# Reading mutations in a minibinder against a DUF6898 protein

The surface this binder covers joins a stretch of β-strands and their loops to the face of a neighboring helix. It belongs to a DUF6898 domain-containing protein from Rhodospirillaceae, and the binder is a helical miniprotein of 92 residues. Every structure and binding outcome here is a prediction, with no experimental measurement behind it.

Target sequence: MTMSGEVLFEFRRVGALVKVTAFHVPSLTEISISGPASAGEAMLRTQALRRLEYVLAKKAAEKS

Starting binder: SKKEGLKILLNLYELLTDKQKEEIKKSAKAIVDAIKEDDDIEDEDVANAIIAPFAYFFSLSKDELAEILGIDLEEVAKELEEALIEFYEIIQ

Predicted starting complex, target first:
């Protein structure tokens, strides 16, 4: 399932790790994940997006 | 416990394809090196970094993988960090 709305990503290095923050603009929801810098941006972005989808689905379930 | 963390990592590793296992080796090395070089990294960030590549290969979020494993990453973060060091030495 695709998530609707704009998502903004920020990557920040913390030593050899990278912290990725994803912000879902319509819901003002923000999450982050960490991973090794060697994993590459594509993998890290994917994991951030999956976490964001998980959190948004939990929020939607609570409103039902 | 330390033995439970190592068992978790080895069990996850055994489910991967050979190509995925090679990527896990690279990721594990990078995280182990990061721990040795920078002691300011939070245990929780390390634990999250350990789990992320596995979750990626299983098409899960880290939250979903933690739920399946029955663990709270914050509570087991230090054990998982210690387990990673031994795990990397085993799978080389």

Each variant is made from the template, meaning the best design so far, and is compared with it. Target residues are always marked as such; all others belong to the binder.

## N48D and S59G

What is the predicted effect of N48D with S59G on binding? Positive, and strongly so. The starting design has no reliable placement on the target, whereas this variant settles with D48, in helix 3, against target S34 and with loop residue G59 grazing target R50. An added negative charge may suit this basic surface, and glycine may ease the turn, but neither can be credited alone. This variant becomes the template.

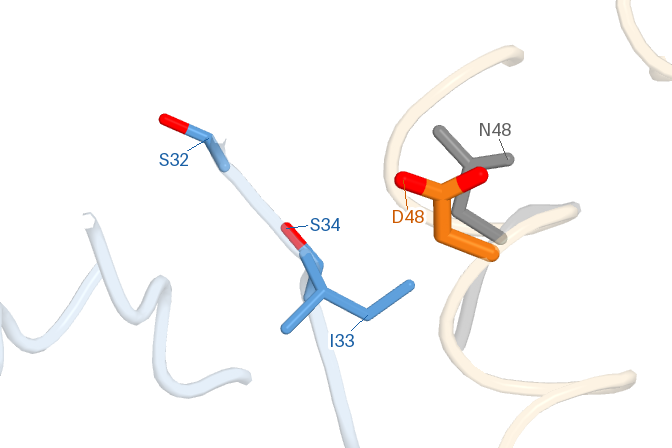
N48D beside target S32, I33 and S34, with the old side chain gray, the new one orange and target residues blue. These views use one predicted model apiece and draw its polar contacts as dashes; some don't hold up in repeat predictions, and the text doesn't count them.

## D63L

Does D63L make the binder less sticky toward the target? Yes, it is predicted to be far less sticky. In helix 4, D63 forms a salt bridge with target R51 and rests against target Y54. Leucine cannot pair with arginine's charge, which probably explains why no convincing complex remains.

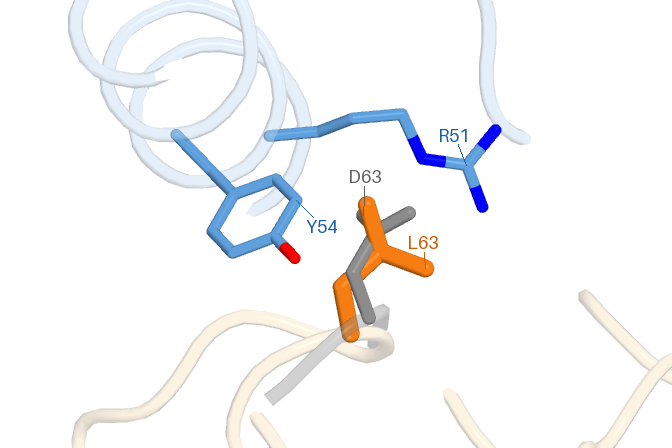
D63L with target R51 and Y54.

## D45S and D48K

True or false: would D45S with D48K favor binding? False; the pair is predicted to disfavor it heavily. In the template, D45 makes a salt bridge to target K19 and a hydrogen bond to target S34, which D48 also touches. The variant has no dependable binding position, plausibly because it removes two acids and adds a lysine near positive target side chains.

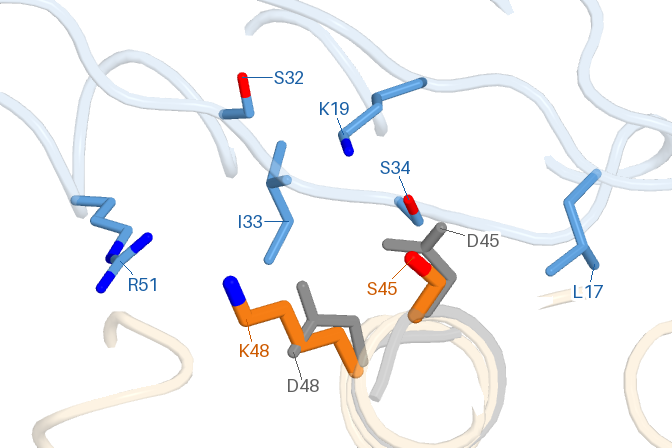
D45S and D48K laid onto the template's pose, near target K19, S34 and R51.

## D38N and E64Q

Do D38N and E64Q compromise recognition of the target? No, predicted recognition improves. Loop residue D38 only brushes target G15 and A16, and N38 makes no lasting contact. In helix 4, Q64 leans on target Y54 just as E64 does. Each mutation turns an acid into a neutral amide, but the contacts do not explain the gain. Both are carried forward.

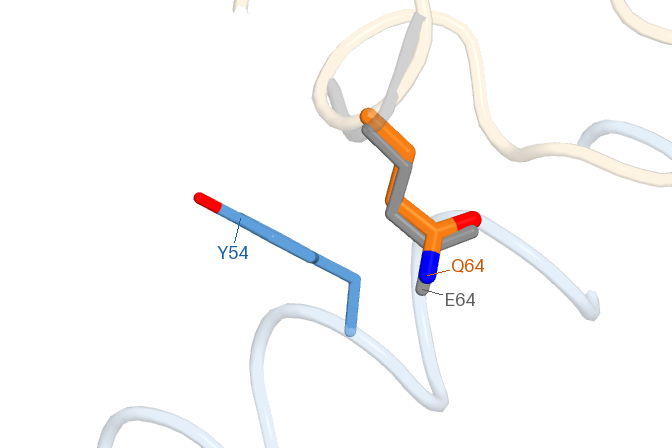
E64Q beside target Y54.

## D63Y

Which binds more tightly, the D63Y variant or the template? The template does, by a wide computed margin. Tyrosine gives up the salt bridge to target R51, and the binder can no longer be placed with confidence. An aromatic ring seems no better than leucine at standing in for the acid.

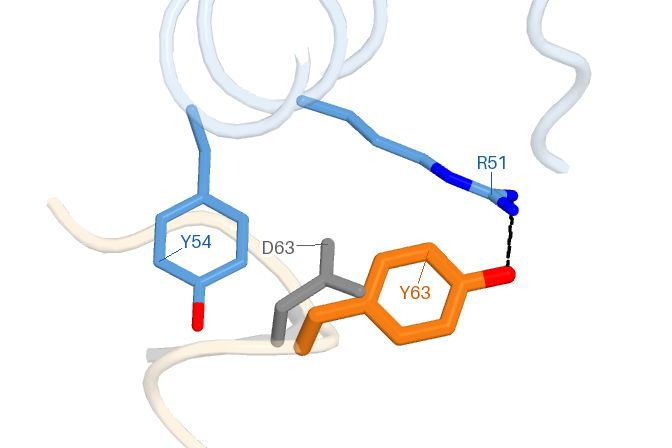
D63Y with target R51 and Y54.

## A55M and L60P

What do A55M and L60P do to binding? They are predicted to impair it severely. A55 lies at the fringe of target Q47 and R50, while the backbone of L60 hydrogen-bonds to target Q47. The variant finds no settled position. Proline restricts the backbone and lacks an amide hydrogen, and methionine needs more room than alanine, so either could be responsible.

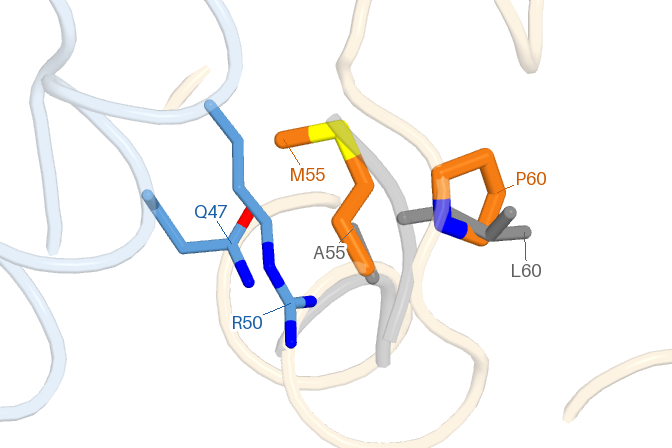
A55M and L60P near target Q47 and R50.

## A52N

How is A52N expected to affect binding? Positively. A52, in helix 3, only skims target S34, G35, M43 and Q47. Asparagine hydrogen-bonds to both the backbone of target S34 and target Q47, and D48 gains its own bond to that backbone. An amide can donate and accept hydrogen bonds, which probably lets it link the target's strand and helix. A52N joins the template.

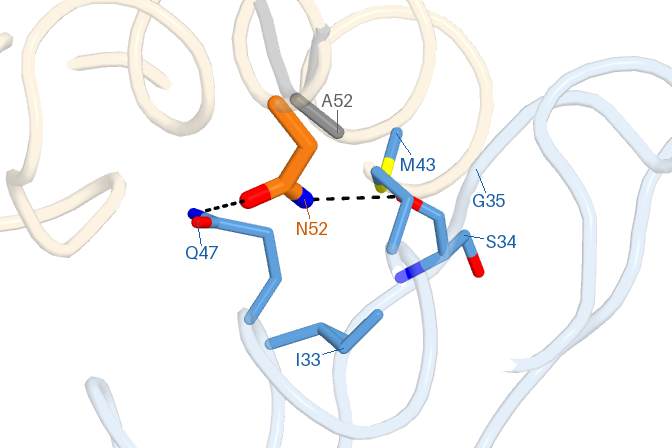
A52N among target S34, G35, M43 and Q47.

## D45M and A49Q

With D45M and A49Q, does the binder become less sticky? Yes, far less so in the prediction. M45 lies against target V14, L17 and S34 but forfeits the salt bridge to target K19. Q49 still hydrogen-bonds to target S34, though no longer backbone to backbone as A49 does. Elsewhere, S27 and P53 lose contact with target P36. New contacts, including a salt bridge from E44 to target R51, apparently cannot repay these losses.

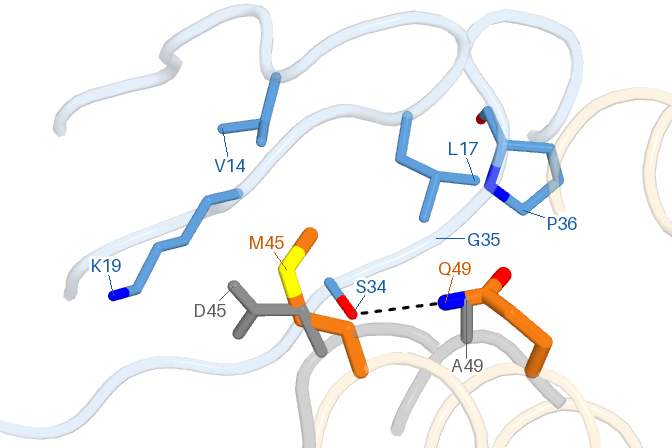
D45M and A49Q with target V14, L17, K19, S34 and P36.

## A49S and Y56R

Is it true that A49S with Y56R would favor binding? No, the pair is expected to disfavor it greatly. S49 keeps alanine's contacts and adds a hydrogen bond to the backbone of target G35. Y56, in helix 3, covers target M43, T46 and Q47, whereas R56 misses the threonine and brings a positive charge near target R50. Losing the ring may be the cost, though serine could contribute too.

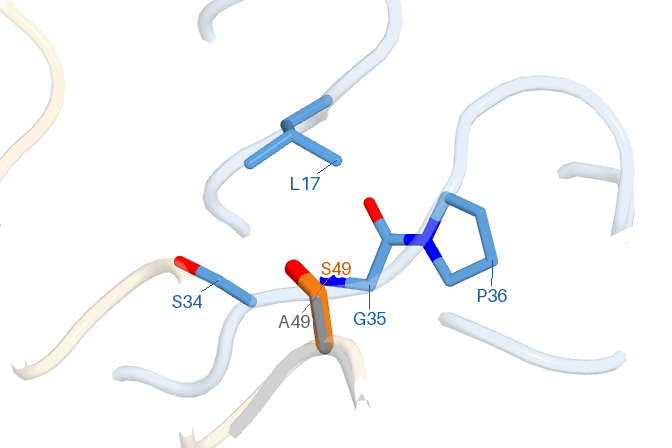
A49S beside target L17, S34, G35 and P36.

## L60I and D63R

Is recognition compromised by L60I with D63R? Yes, badly, according to the prediction, and no credible complex emerges. Arginine puts a positive charge where D63 pairs with target R51, so repulsion is a likely cause. Isoleucine might also disturb the loop's backbone bond to target Q47.

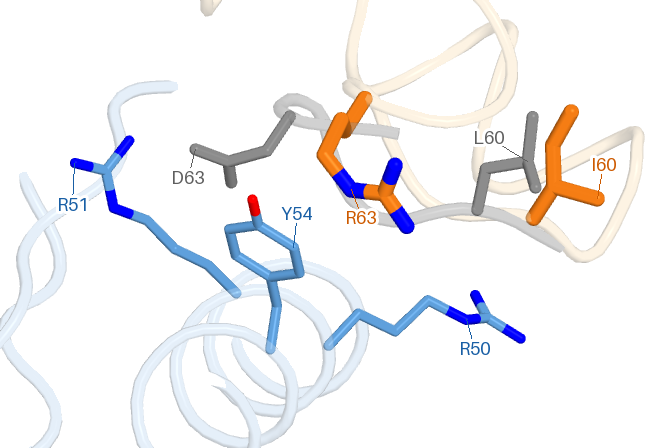
L60I and D63R near target R50, R51 and Y54.

## A34F and Y56T

Which holds the target more tightly, the template or the variant with A34F and Y56T? The template, by a large predicted margin. In helix 2, F34 spreads across target V14, G15, A16 and L17, a patch that alanine hardly reaches. T56 keeps contact with target M43 and hydrogen-bonds to target Q47 but loses target T46, while D45 stops packing against target S34. The smaller side chain at 56 may cover the target helix too thinly, but its effect is not isolated.

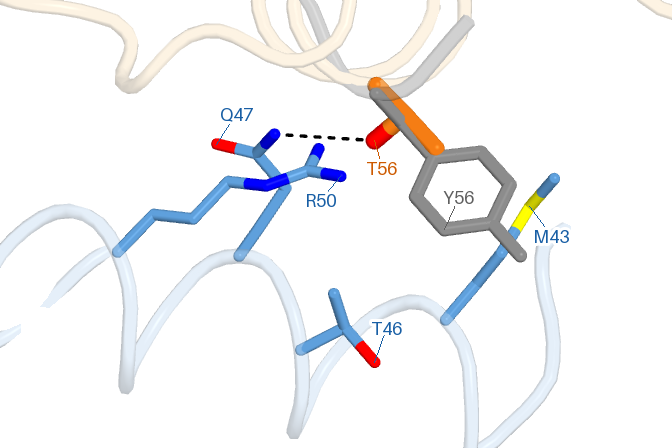
Y56T with target M43, T46, Q47 and R50.

## A49L and D63S

What happens to binding with A49L and D63S? Modelled binding is sharply impaired, leaving the binder's position uncertain. A49 fits against target L17 and G35, with its backbone bonded to that of target S34, so leucine may be too bulky. Serine at 63 also removes the charge that pairs with target R51, which could suffice on its own.

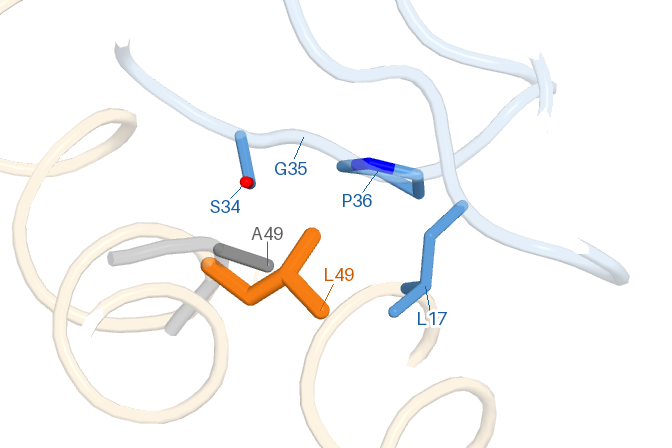
A49L beside target L17, S34, G35 and P36.

## I41A

What verdict describes the predicted effect of I41A? Neutral. Loop residue I41 rests on target L17, which alanine scarcely reaches, while I31 gains contact with target P36. The lost packing seems either dispensable or compensated, and the template keeps I41.

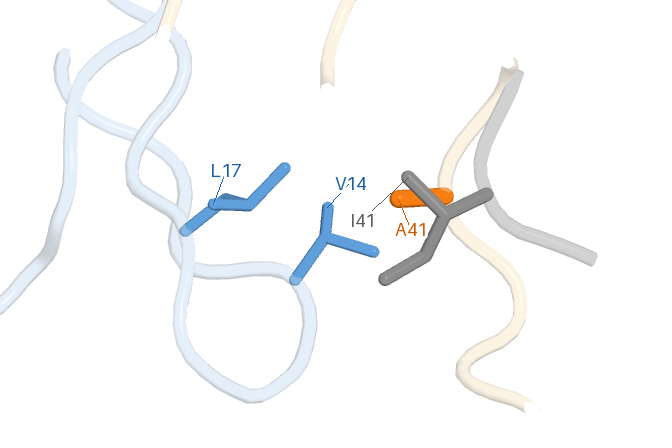
I41A near target V14 and L17.

## K3E and S61P

Do K3E and S61P leave the binder less sticky? Yes, it is predicted to be less sticky. Position 3, in helix 1, has no regular target contact in either form. P61 keeps serine's contact with target R50 and adds target Y54, but E67 loses its packing on that tyrosine, as does D45 on target S34. A stiffer loop may shift the flanking helices, although the charge reversal could also matter.

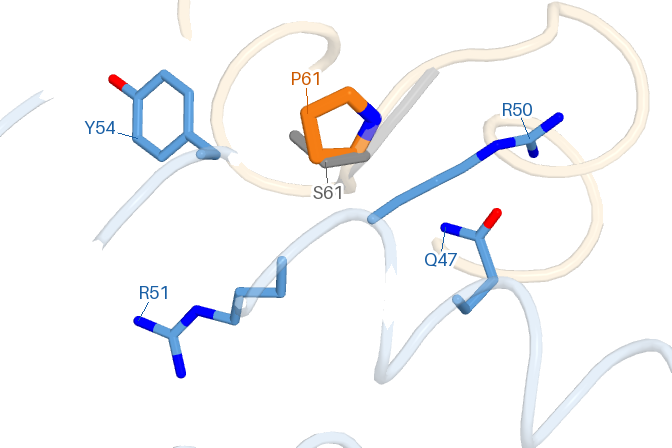
S61P with target Q47, R50, R51 and Y54.

## K19D

True or false: would K19D in the binder favor binding? False; computed binding is about the same. Neither lysine nor aspartate at this helix 2 position engages the target consistently, which probably explains the tolerance. The template is unchanged.

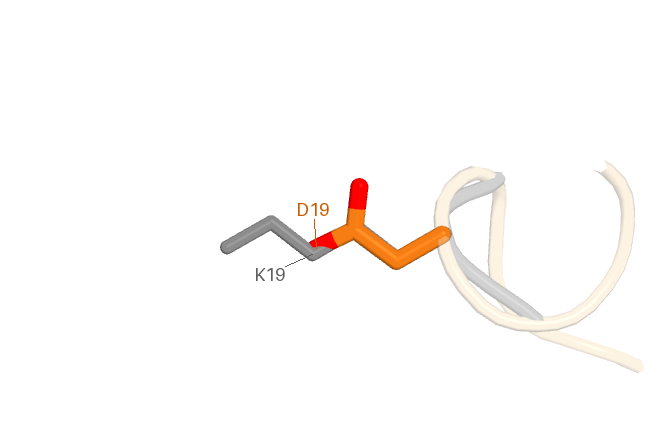
K19D in the binder, with no target residue close enough to draw.

## A34V

Does A34V compromise recognition? No, predicted recognition is essentially unaffected. Valine sits more fully against target A16 and L17 than alanine does, while D45 loses its packing on target S34. The extra contact brings no net benefit, so the template retains alanine.

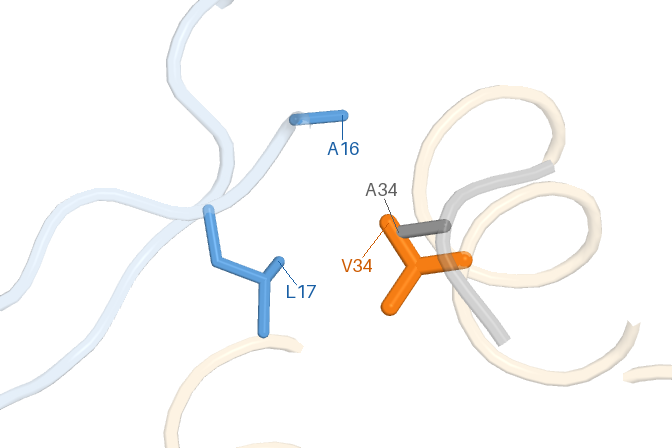
A34V beside target A16 and L17.

## D48E and D63E

Which is the tighter binder, the template or the variant with D48E and D63E? The template is predicted to be much tighter. E48 keeps the bond to the backbone of target S34 and adds a salt bridge to target R51, and E63 retains aspartate's contacts. However, target S34 loses its backbone bond to A49 and its packing with D45. The longer acids may nudge helix 3 off the strand, so preserving charge does not guarantee a fit.

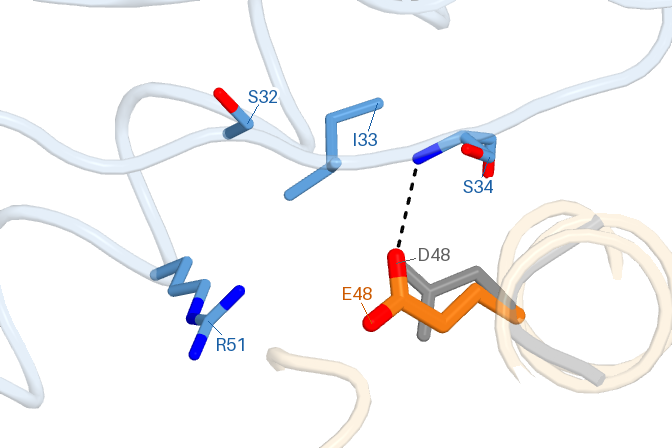
D48E with target S32, I33, S34 and R51.

## A34R

What does A34R do to binding? It greatly impairs predicted binding. Alanine sits just within reach of target A16 and L17, and with arginine no well-defined complex appears. Since valine is tolerated, the likely problem is a long, charged side chain beside a nonpolar patch.

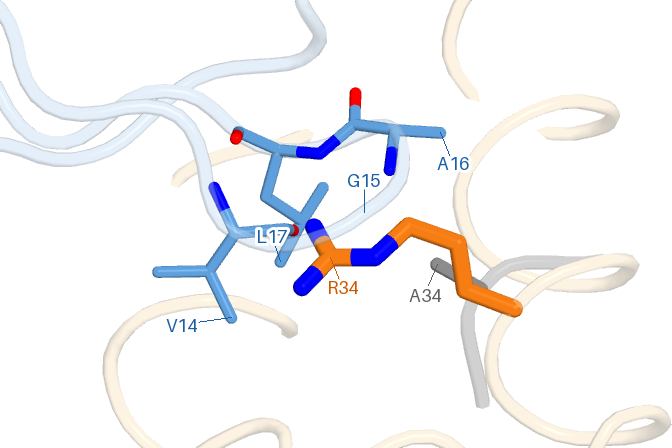
A34R laid onto the template's pose, near target V14, G15, A16 and L17.

## A49F and N52D

What effect are A49F and N52D expected to have? Negative, and markedly so, with no trustworthy placement on the target. Phenylalanine may crowd the close approach of position 49 to target L17 and G35. Aspartate lacks the side-chain donor that N52 probably uses in linking target S34 and Q47. Either change could account for the result.

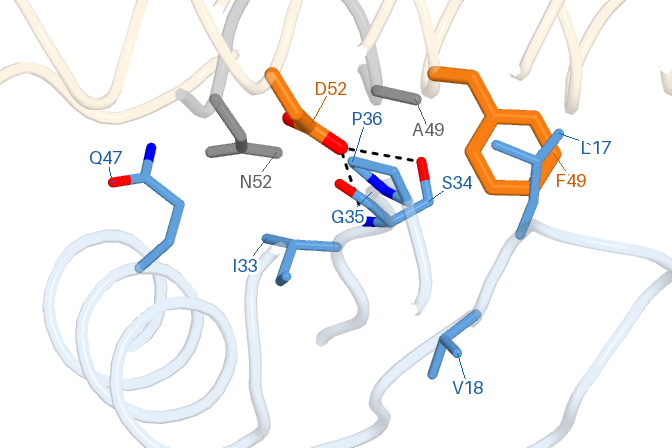
A49F and N52D among target L17, S34, G35, P36 and Q47.

## What this target wants from a binder

The best design overall carries D38N, N48D, A52N, S59G and E64Q. It is predicted to bind far better than the start, with a confidently modelled interface.

Final binder: SKKEGLKILLNLYELLTDKQKEEIKKSAKAIVDAIKENDDIEDEDVADAIINPFAYFFGLSKDQLAEILGIDLEEVAKELEEALIEFYEIIQ

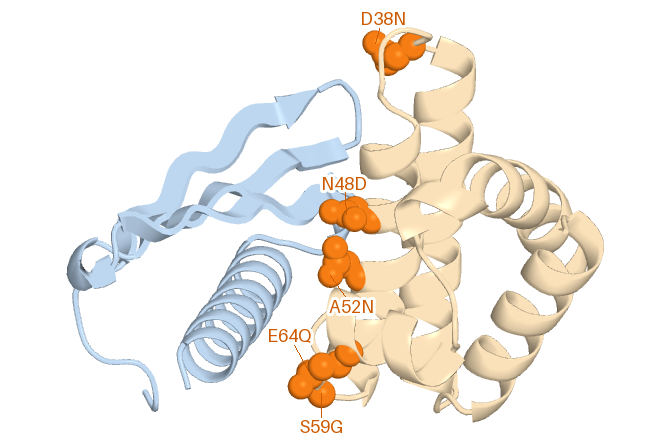
The final complex, with the target pale blue, the binder pale orange and the side chains that differ from the start as orange spheres.

The predictions favor a binder that lays helix 3 closely along the strand around target S34. That means an acid at 45 to meet target K19, aspartate at 48, a small alanine at 49, and asparagine at 52 to link strand and helix. Further along, P53 and the aromatic Y56 cover target M43, and the backbone of L60 bonds to target Q47. The preferences at 45, 48, 49 and 56 rest on paired mutations, so they are less certain.

In helix 4, the predictions favor aspartate at 63, facing target R51, with Q64 and E67 against target Y54. They argue against removing, reversing or lengthening the interface acids, adding bulk at 49, placing arginine at 34, or putting proline in the loop before helix 4. Positions 19 and 41 tolerate the changes tried, as does 34 with valine, but extra contacts alone do not promise better predicted binding.